Designing a nanobody against catechol 2,3-dioxygenase

A protein surface that mixes aromatic and aliphatic side chains with charged ones poses a chemical problem: a binder must cover the greasy parts without stripping water from polar groups and leaving them unpartnered. This site on catechol 2,3-dioxygenase from Pseudomonadota was such a surface. All structures and outcomes described here were computed predictions of binding, and none came from an experiment.

The target sequence was: MIASLDHVVLRAPFGEAAVAAYETLLGRRAESSRFQLGNVGLAIENEATTAHLASMAFATESLDKAEHLLQRRNVQTTRAGYGLALDPAATHGVPIALIERKDRPVMSDLTGADEAAAIAGLDHIVIRTPNPERAVAFYGGRLGLDLRLDRSNPQWGTRLLFFRCGDLVVEIAHDLGKGVSAGPDQLWGLSWRVPDIARAHARLQKSGVEVSSPRDGRRPGTQVFSVLSHTANVPTIVIGGLGRW

The starting nanobody was: EVQLVESGGGLVQPGGSLRLSCAASGVTSSNNLMGWFRQAPGKGREFVATHISWDGDTRTNYADSVKGRFTISRDNAGNSVYLQMNSLRAEDTAVYYCLFQDPVWEFGPFGPKYWGQGTQVTVSS

Backbone model:
């Protein structure tokens, strides 16, 4: 009963500095330490020793129906404020909530004139797991996300699982070299979409953001680059050539 | 443009050892994958070993057929990779190719691959 990813939460010891960094990165203005993009929100909160991705919230059409379904699937939940918090034992340590949202928030205002150079939305979020079958059981079996790719790459020592979630992907990454263990899953990285990757790259360089050179992406006509600063310790890439938002 | 030069191949008896070297030039980032593939006559290229450097951390990966016998390492500057091959067997006979790949992320997606010209390893009595 998951419709989409509603928002992600980043926590930082110096929230105002993290907000300013993300205004520069996204090319958009924050309101109350929050950003709204075409398909996802980003909230920045204080009070962490080290900046990190702290939690994610999925959108559901009905909290009551979702709560009932999750209970039948042996996922314990707690009503918390305006949402439904999933038991960390079921999520394997990733803080996950469901929310019911009637109206999509208005997209954050641009900081500049060139919308094509600003971040338009999220392409995917990466979660690391020491146990990929455990992650399939939860994200596929209990949350009901659609598993679209399960691929091992021995030369990189990785297994990747791609779950479709609305118009974005929840990506699960597993280090094959470390094998299967009982440790927690963890939120790791973000991949942002931009309408025009060359203009976005130029804007970020001019703004003092450290970025890698653009490279051809896997799909014809796409490009990608890494973002190496202004991310508050979140591993970050930008993808272009995917079309308009 | 990354260029790769392999060396250290040769003829060796079963049970012997060889050390392959690969020097990269044109490398612009310390975050990358270097490694070795091999190709026996009439076969496709097969993965042997990789060394991944990412933000000061390292990982190594090995094909099952070489685990415990081969060791991959990288020099302090990060532009050369080595393959120590011990307890060599006849089935290790192949052309060994150096690989360089610029990753976009630590776990993927991955950027373009660059290959060396290859160095011959022959294990024969």
């Amino acid at each position: 009963m998951i419709a989409s990813l509603d928002h992600v939460v980043l926590r930082a010891p110096f929230g105002e500095a993290a907000v300013a960094a993300y205004e520069t990165l996204l090319g958009r203005r924050a309101e109350s330490s929050r950003f709204q993009l075409g398909n996802v929100g980003l909230a920045i909160e204080n009070e962490a020793t080290t900046a990190h991705l702290a939690s994610m919230a999925f959108a559901t059409e009905s909290l009551d129906k979702a709560e009932h379904l999750l209970q039948r699937r042996n996922v314990q939940t707690t009503r918390a404020g305006y949402g439904l918090a999933l038991d960390p034992a079921a999520t394997h340590g990733v803080p996950i909530a469901l929310i019911e949202r009637k109206d999509r928030p208005v997209m954050s205002d641009l900081t500049g004139a060139d919308e094509a150079a600003a971040i338009a939305g999220l392409d995917h979020i990466v979660i690391r797991t020491p146990n990929p079958e455990r992650a399939v059981a939860f994200y596929g079996g209990r949350l009901g996300l659609d598993l679209r790719l399960d691929r091992s790459n021995p030369q990189w020592g990785t297994r990747l699982l791609f779950f479709r979630c609305g118009d974005l992907v929840v990506e699960i990454a597993h280090d094959l070299g470390k094998g299967v263990s009982a440790g927690p899953d963890q939120l790791w990285g973000l991949s942002w979409r931009v309408p025009d990757i060359a203009r976005a790259h130029a804007r970020l360089q001019k703004s003092g953001v450290e970025v890698s050179s653009p490279r051809d992406g896997r799909r014809p006509g796409t490009q990608v680059f890494s973002v190496l600063s202004h991310t508050a310790n979140v591993p970050t890439i930008v993808i272009g050539g995917l079309g308009r938002w | 443009e990354v260029q790769l030069v392999e060396s250290g191949g040769g003829l060796v008896q079963p049970g012997g050892s060889l050390r392959l070297s690969c020097a990269a030039s044109g490398v612009t980032s310390s975050n990358n994958l270097m490694g070795w593939f091999r190709q026996a006559p009439g076969k496709g290229r097969e993965f042997v070993a990789t060394h991944i450097s990412w933000d000061g951390d390292t990982r190594t990966n090995y094909a099952d057929s070489v685990k415990g016998r081969f060791t991959i390492s990288r020099d302090n500057a990060g532009n050369s990779v080595y393959l120590q091959m011990n307890s060599l067997r006849a089935e290790d006979t192949a052309v060994y190719y150096c690989l360089f790949q610029d990753p976009v992320w630590e776990f993927g997606p991955f950027g373009p691959k660059y290959w060396g010209q290859g160095t011959q390893v022959t294990v024969s009595s």

Residues are numbered sequentially along each chain, not by an antibody scheme. In the starting model, binder residues from the framework and all three CDR loops surrounded the target loop bearing Q155 and W156, while CDR3 also reached across the target's strands. Each mutant was compared with its parent, the best design up to that point.

The first mutant, T50->I/I52->V, ranked far lower than the starting design. In CDR2, T50 had hydrogen-bonded to the backbone of target Q155, and I52 had rested against target W156. Isoleucine lacks threonine's hydroxyl and valine shortens the reach at position 52, so either could have hurt, but the mutant had no reliable pose to inspect.

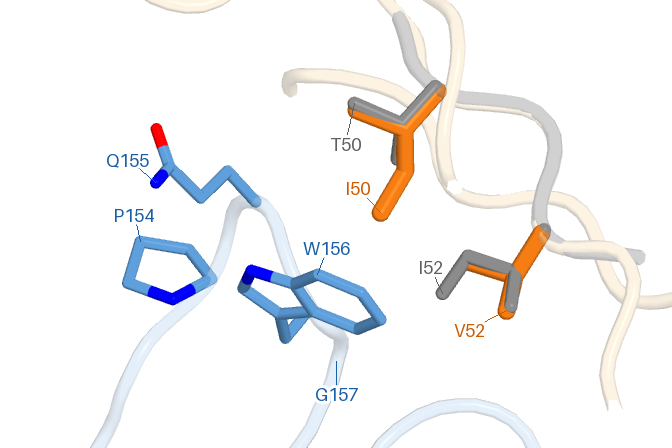
T50->I/I52->V is laid onto the parent's pose near target Q155 and W156, with old side chains gray, new ones orange and target residues blue. Only one of the repeated predictions is pictured each time, with dashes for its possible hydrogen bonds; the text goes by what most predictions agree on, which may be fewer bonds.

I52->R/F107->Y also ranked far lower and could not be placed with confidence. It put a charge where I52 had met target W156, and added a hydroxyl to the CDR3 ring that had lain against target R128, T158 and A173. The two effects could not be separated.

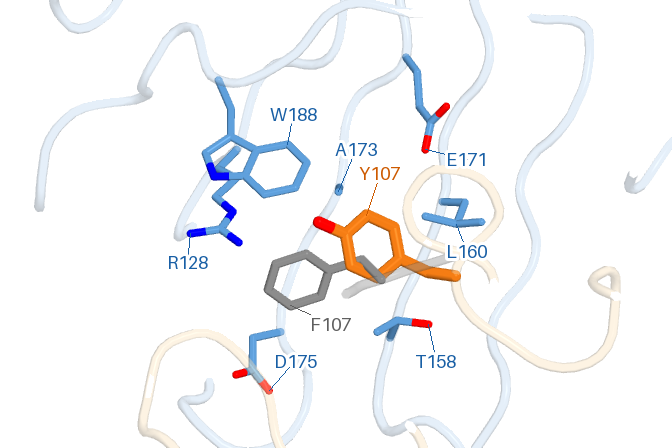
F107->Y is shown among target R128, T158, A173 and D175.

With F110->W/K113->D, the ranking fell far below the parent's. In CDR3, F110 had leaned on target W156, whereas K113 had only grazed target Q155. A bulkier ring or the charge reversal may have been responsible, though no dependable pose emerged to show which.

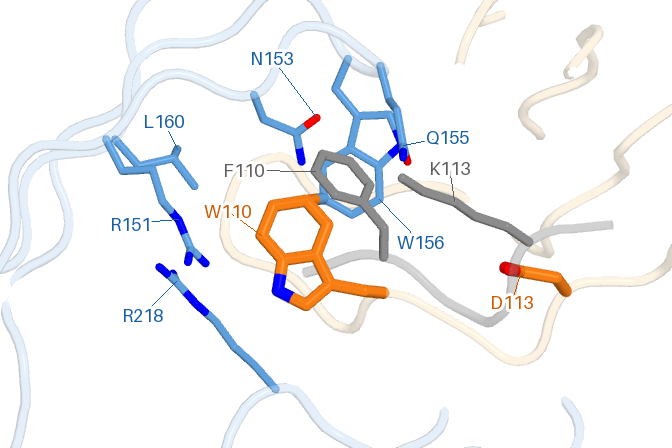
F110->W/K113->D is shown beside target N153, Q155 and W156.

L33->N/P103->E ranked far lower too, leaving the binding mode uncertain. Both L33 in CDR1 and P103 in CDR3 had offered nonpolar surface to target W156. An amide and a carboxylate are costly to remove from water, which plausibly made them poor replacements beside that ring.

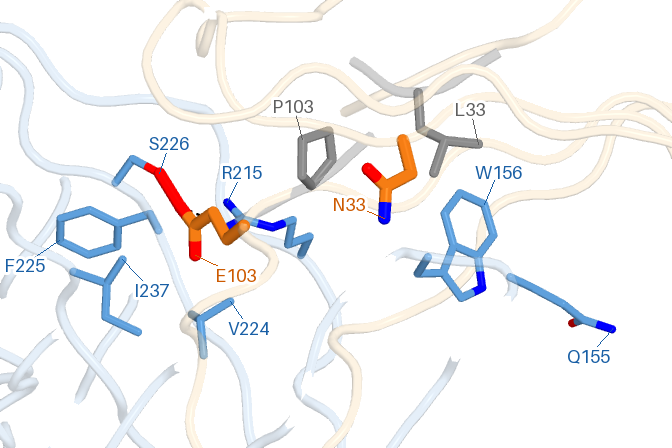
L33->N/P103->E is shown with target W156, R215 and S226.

Next came D102->P/F107->Y, which ranked far lower and gave no trustworthy pose. Binder D102 had made only glancing contact with target R215, but proline there would remove a complementary charge and restrict the CDR3 backbone. The tyrosine's own effect was again hidden by its companion.

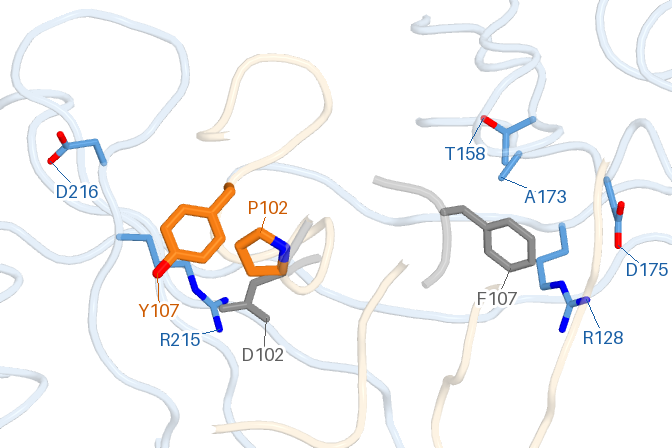
D102->P/F107->Y is overlaid on the parent's pose near target R128, D175 and R215.

L33->V/F110->Y ranked lower, though by less than the preceding mutants. Both original side chains had touched target W156. Shortening one and adding a hydroxyl to the other may have disturbed that fit, but the modelled placement was too uncertain to say.

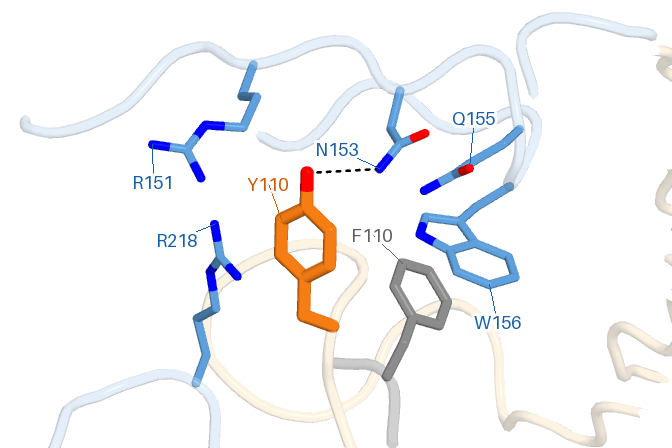
F110->Y is shown near target N153, Q155 and W156.

P103->A/F107->Y ranked higher and became the parent. Y107 kept the old ring's contacts, added packing against target W188 and hydrogen-bonded to target R128, suggesting that a hydroxyl suited this polar edge. A103 only brushed target R215 and S226, giving up proline's contact with W156 and its backbone hydrogen bond to R215. Elsewhere, binder N61 and P109 gained contacts, while L33's packing and Q101's hydrogen bond with target W156 disappeared. Neither substitution could take sole credit, but tyrosine was evidently acceptable here, casting suspicion on its earlier companions.

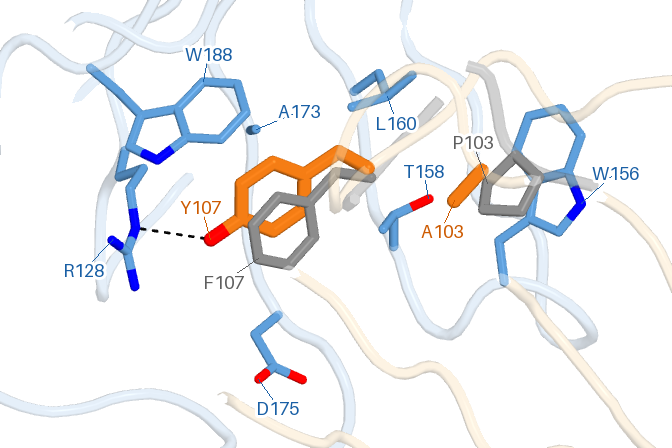
P103->A/F107->Y is shown with target R128, W156, D175 and W188.

Against this new parent, R59->L/V104->N ranked far lower, with no convincing pose. R59 in CDR2 had hydrogen-bonded to the backbone of target W156, which a leucine side chain cannot do. V104 in CDR3 had nestled against target R215, V224 and I237, a largely nonpolar setting that probably suited asparagine poorly.

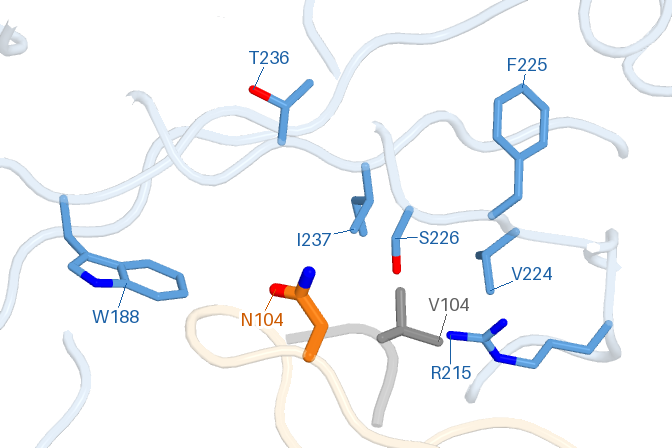
V104->N is laid onto the parent's pose among target R215, V224, S226 and I237.

F110->L/P112->E came out lower in the ranking. Leucine still reached target W156, but E112 made no lasting contact where proline had rested on target R215, so a nearby opposite charge did not guarantee a salt bridge. Binder L33 and A103 gained packing against W156, while N61 lost its contact with target G157.

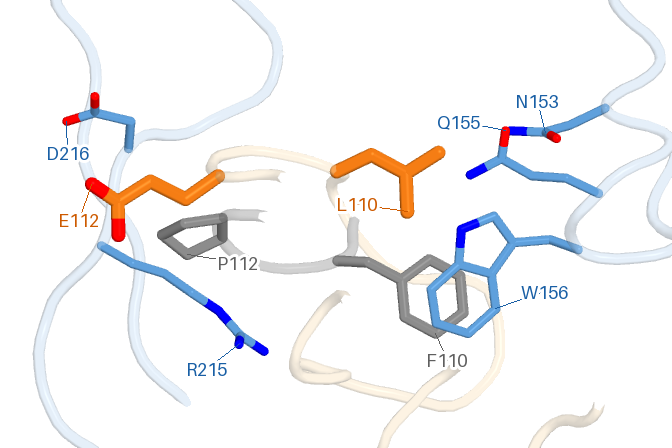
F110->L/P112->E is shown beside target W156 and R215.

The mutant L33->D/Y107->W ranked far lower, and its position on the target was unresolved. Tryptophan replaced the ring whose hydroxyl had bonded to target R128, and it may have been too large. Aspartate meanwhile brought a charge to a position just touching target Q155 and W156.

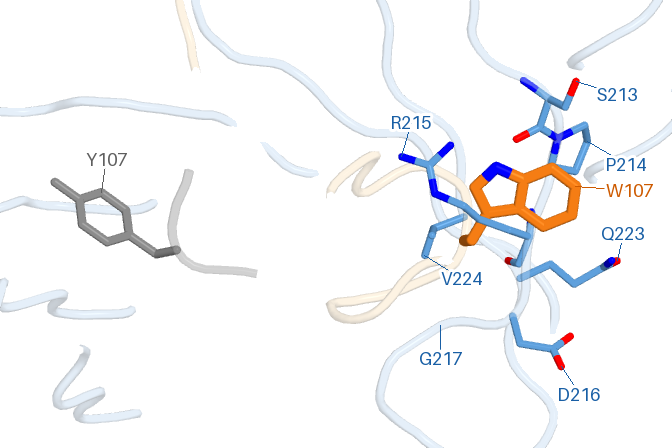
Y107->W is shown in an overlay on the parent's pose, with target R215, D216 and V224 drawn.

S29->F/W54->Y ranked far higher, and both substitutions were carried forward. In CDR1, S29 had lacked a stable partner, whereas F29 reached target S212. In CDR2, Y54 skimmed target W188 much as tryptophan had. Binder L33 and Q101 re-engaged target W156, including Q101's hydrogen bond, although V104 lost contact with target I237. Extending the interface through F29 was an attractive explanation, but that substitution was not tested alone.

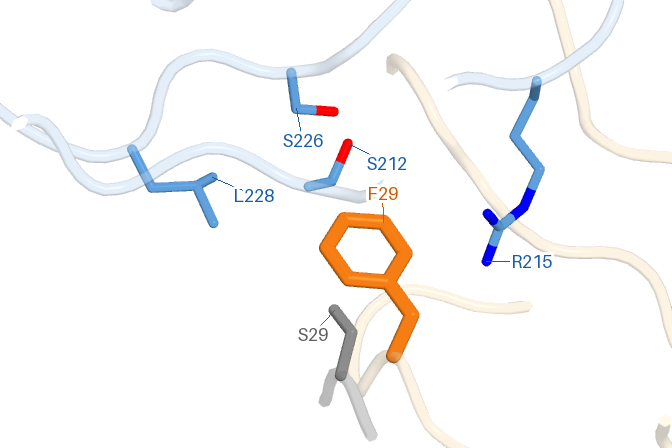
S29->F is shown near target S212, S226 and L228.

T50->V/W105->Y ranked far lower than this parent and yielded no reliable pose. W105 in CDR3 had filled a broad pocket including target H124, V126, W188, L190 and I237, which tyrosine's smaller ring would probably cover less well. Valine kept the shape of T50 but lacked its hydroxyl for bonding to the target backbone at Q155.

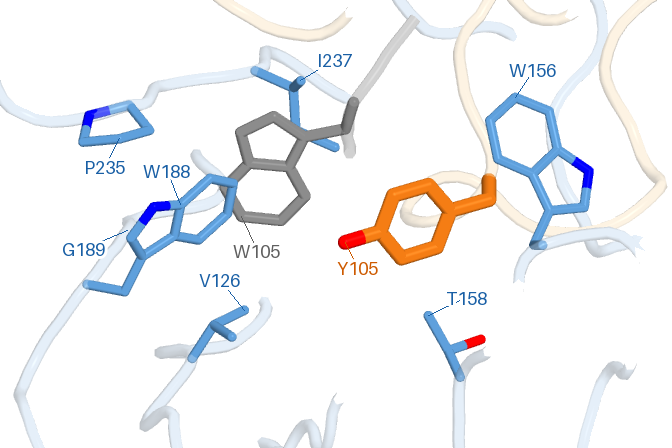
W105->Y is laid onto the parent's pose among target V126, W188, P235 and I237.

Q101->I/W105->Y likewise ranked far lower. Here the nanobody shifted: Y105 kept contact with target P235, T236 and I237 and hydrogen-bonded to the backbone of V227, but left the rest of the pocket. I101 lost glutamine's hydrogen bond to target W156, and the salt bridge from binder D102 to target R215 disappeared. New contacts from binder F29 and R59 apparently did not compensate. Both Y105 mutants thus pointed toward a need for tryptophan, without isolating it.

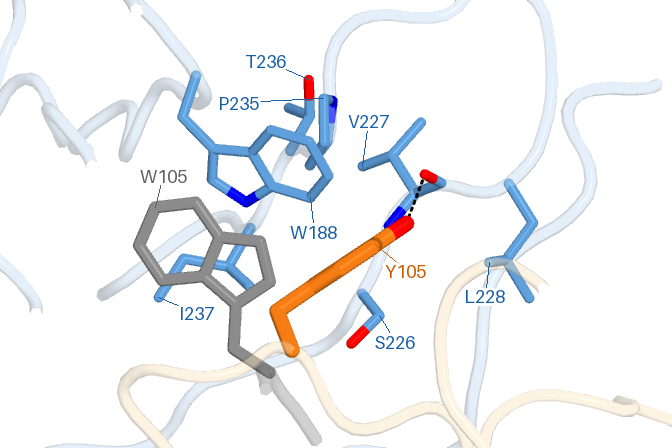
W105->Y is shown with target W188, V227, P235 and I237.

For I52->A/Y54->K, the ranking was far lower and the pose doubtful. Alanine removed most of the side chain that had met target W156, while lysine replaced an aromatic ring near target W188 with a flexible charge. Lost nonpolar packing was a plausible cause.

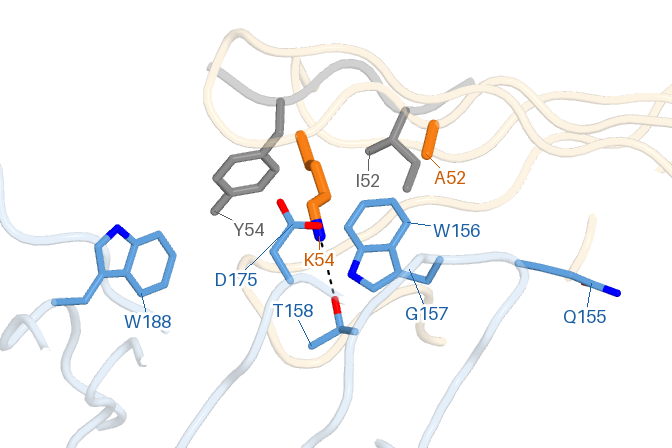
I52->A/Y54->K is shown near target W156, D175 and W188.

E106->L/F110->R ranked higher and took over as parent. L106 in CDR3 lay against target W188 as glutamate had, presumably a better match for an aromatic face. R110 kept the contact with target W156, where a cation can interact favorably with the ring. Binder R59 traded its hydrogen bond to the W156 backbone for a salt bridge with target D175, while approaching the like charges of target R128 and K178. The contacts did not reveal which change mattered most.

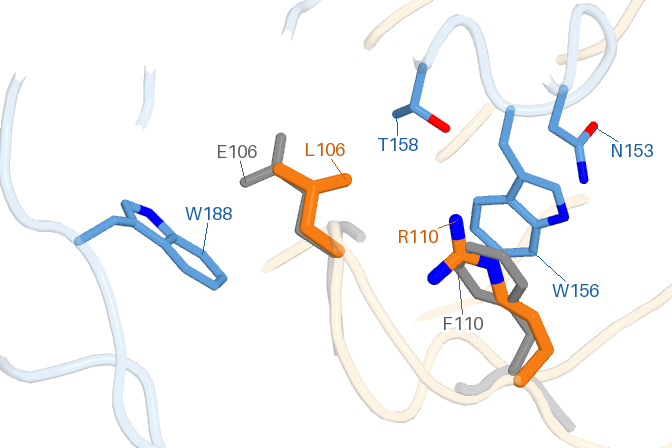
E106->L/F110->R is shown beside target W156 and W188.

F29->S/R110->F, which restored two starting residues, ranked far lower. Serine lost the contact with target S212, while phenylalanine still touched target W156. Binder R59 gave up its salt bridge and regained its backbone hydrogen bond, and T50 lost packing against target Q155. The result supported the value of F29, R110 or both.

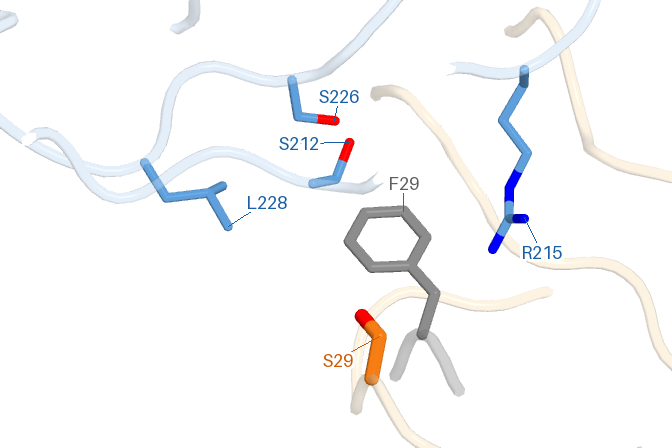
F29->S is shown near target S212, S226 and L228.

Y54->R/Y107->F ranked far lower. In the parent, Y107 now hydrogen-bonded to target D175; phenylalanine kept much of the packing but lost that bond. R54 scarcely reached D175, and binder F29 and L106 lost their contacts with target S212 and W188, respectively. The missing hydroxyl, the added charge or both may have unsettled the interface.

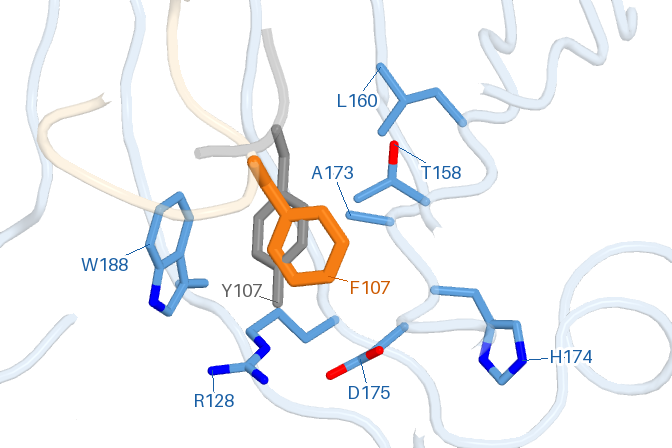
Y107->F is shown among target R128, T158, D175 and W188.

The best design overall carried S29->F/W54->Y/P103->A/E106->L/F107->Y/F110->R. It ranked far higher than the start, and its interface was predicted with confidence.

Its sequence was: EVQLVESGGGLVQPGGSLRLSCAASGVTFSNNLMGWFRQAPGKGREFVATHISYDGDTRTNYADSVKGRFTISRDNAGNSVYLQMNSLRAEDTAVYYCLFQDAVWLYGPRGPKYWGQGTQVTVSS

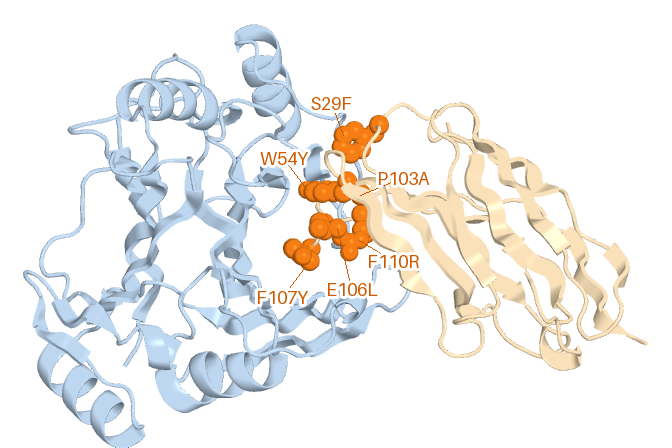
The final complex is shown with the target pale blue, the binder pale orange and the side chains that differ from the start as orange spheres.

For this target, the predictions favored a binder that enclosed the Q155 and W156 loop while covering the neighboring strands. Binder F37, F47 and T50 met target Q155, with T50 and N61 hydrogen-bonding to its backbone. Around target W156, the preferred combination was nonpolar L33, I52 and A103, a hydrogen-bonding Q101 and arginine at 110. Across the strands, it was a compact hydrophobe at binder position 104, tryptophan at 105, leucine at 106 and tyrosine at 107, whose hydroxyl could reach a charged partner. An aromatic residue at 29 extended the interface to target S212, and binder R59 and D102 paired with target D175 and R215.

The predictions disfavored mutants that removed the hydroxyl at 50, shrank or charged 52, put polar side chains at 33 or 104, shrank the ring at 105 or enlarged the one at 107. Because substitutions always came in pairs, these preferences remained inferences. Together they favored keeping nonpolar surface against the target's rings and aliphatic groups, with polar groups placed where a partner lay within reach.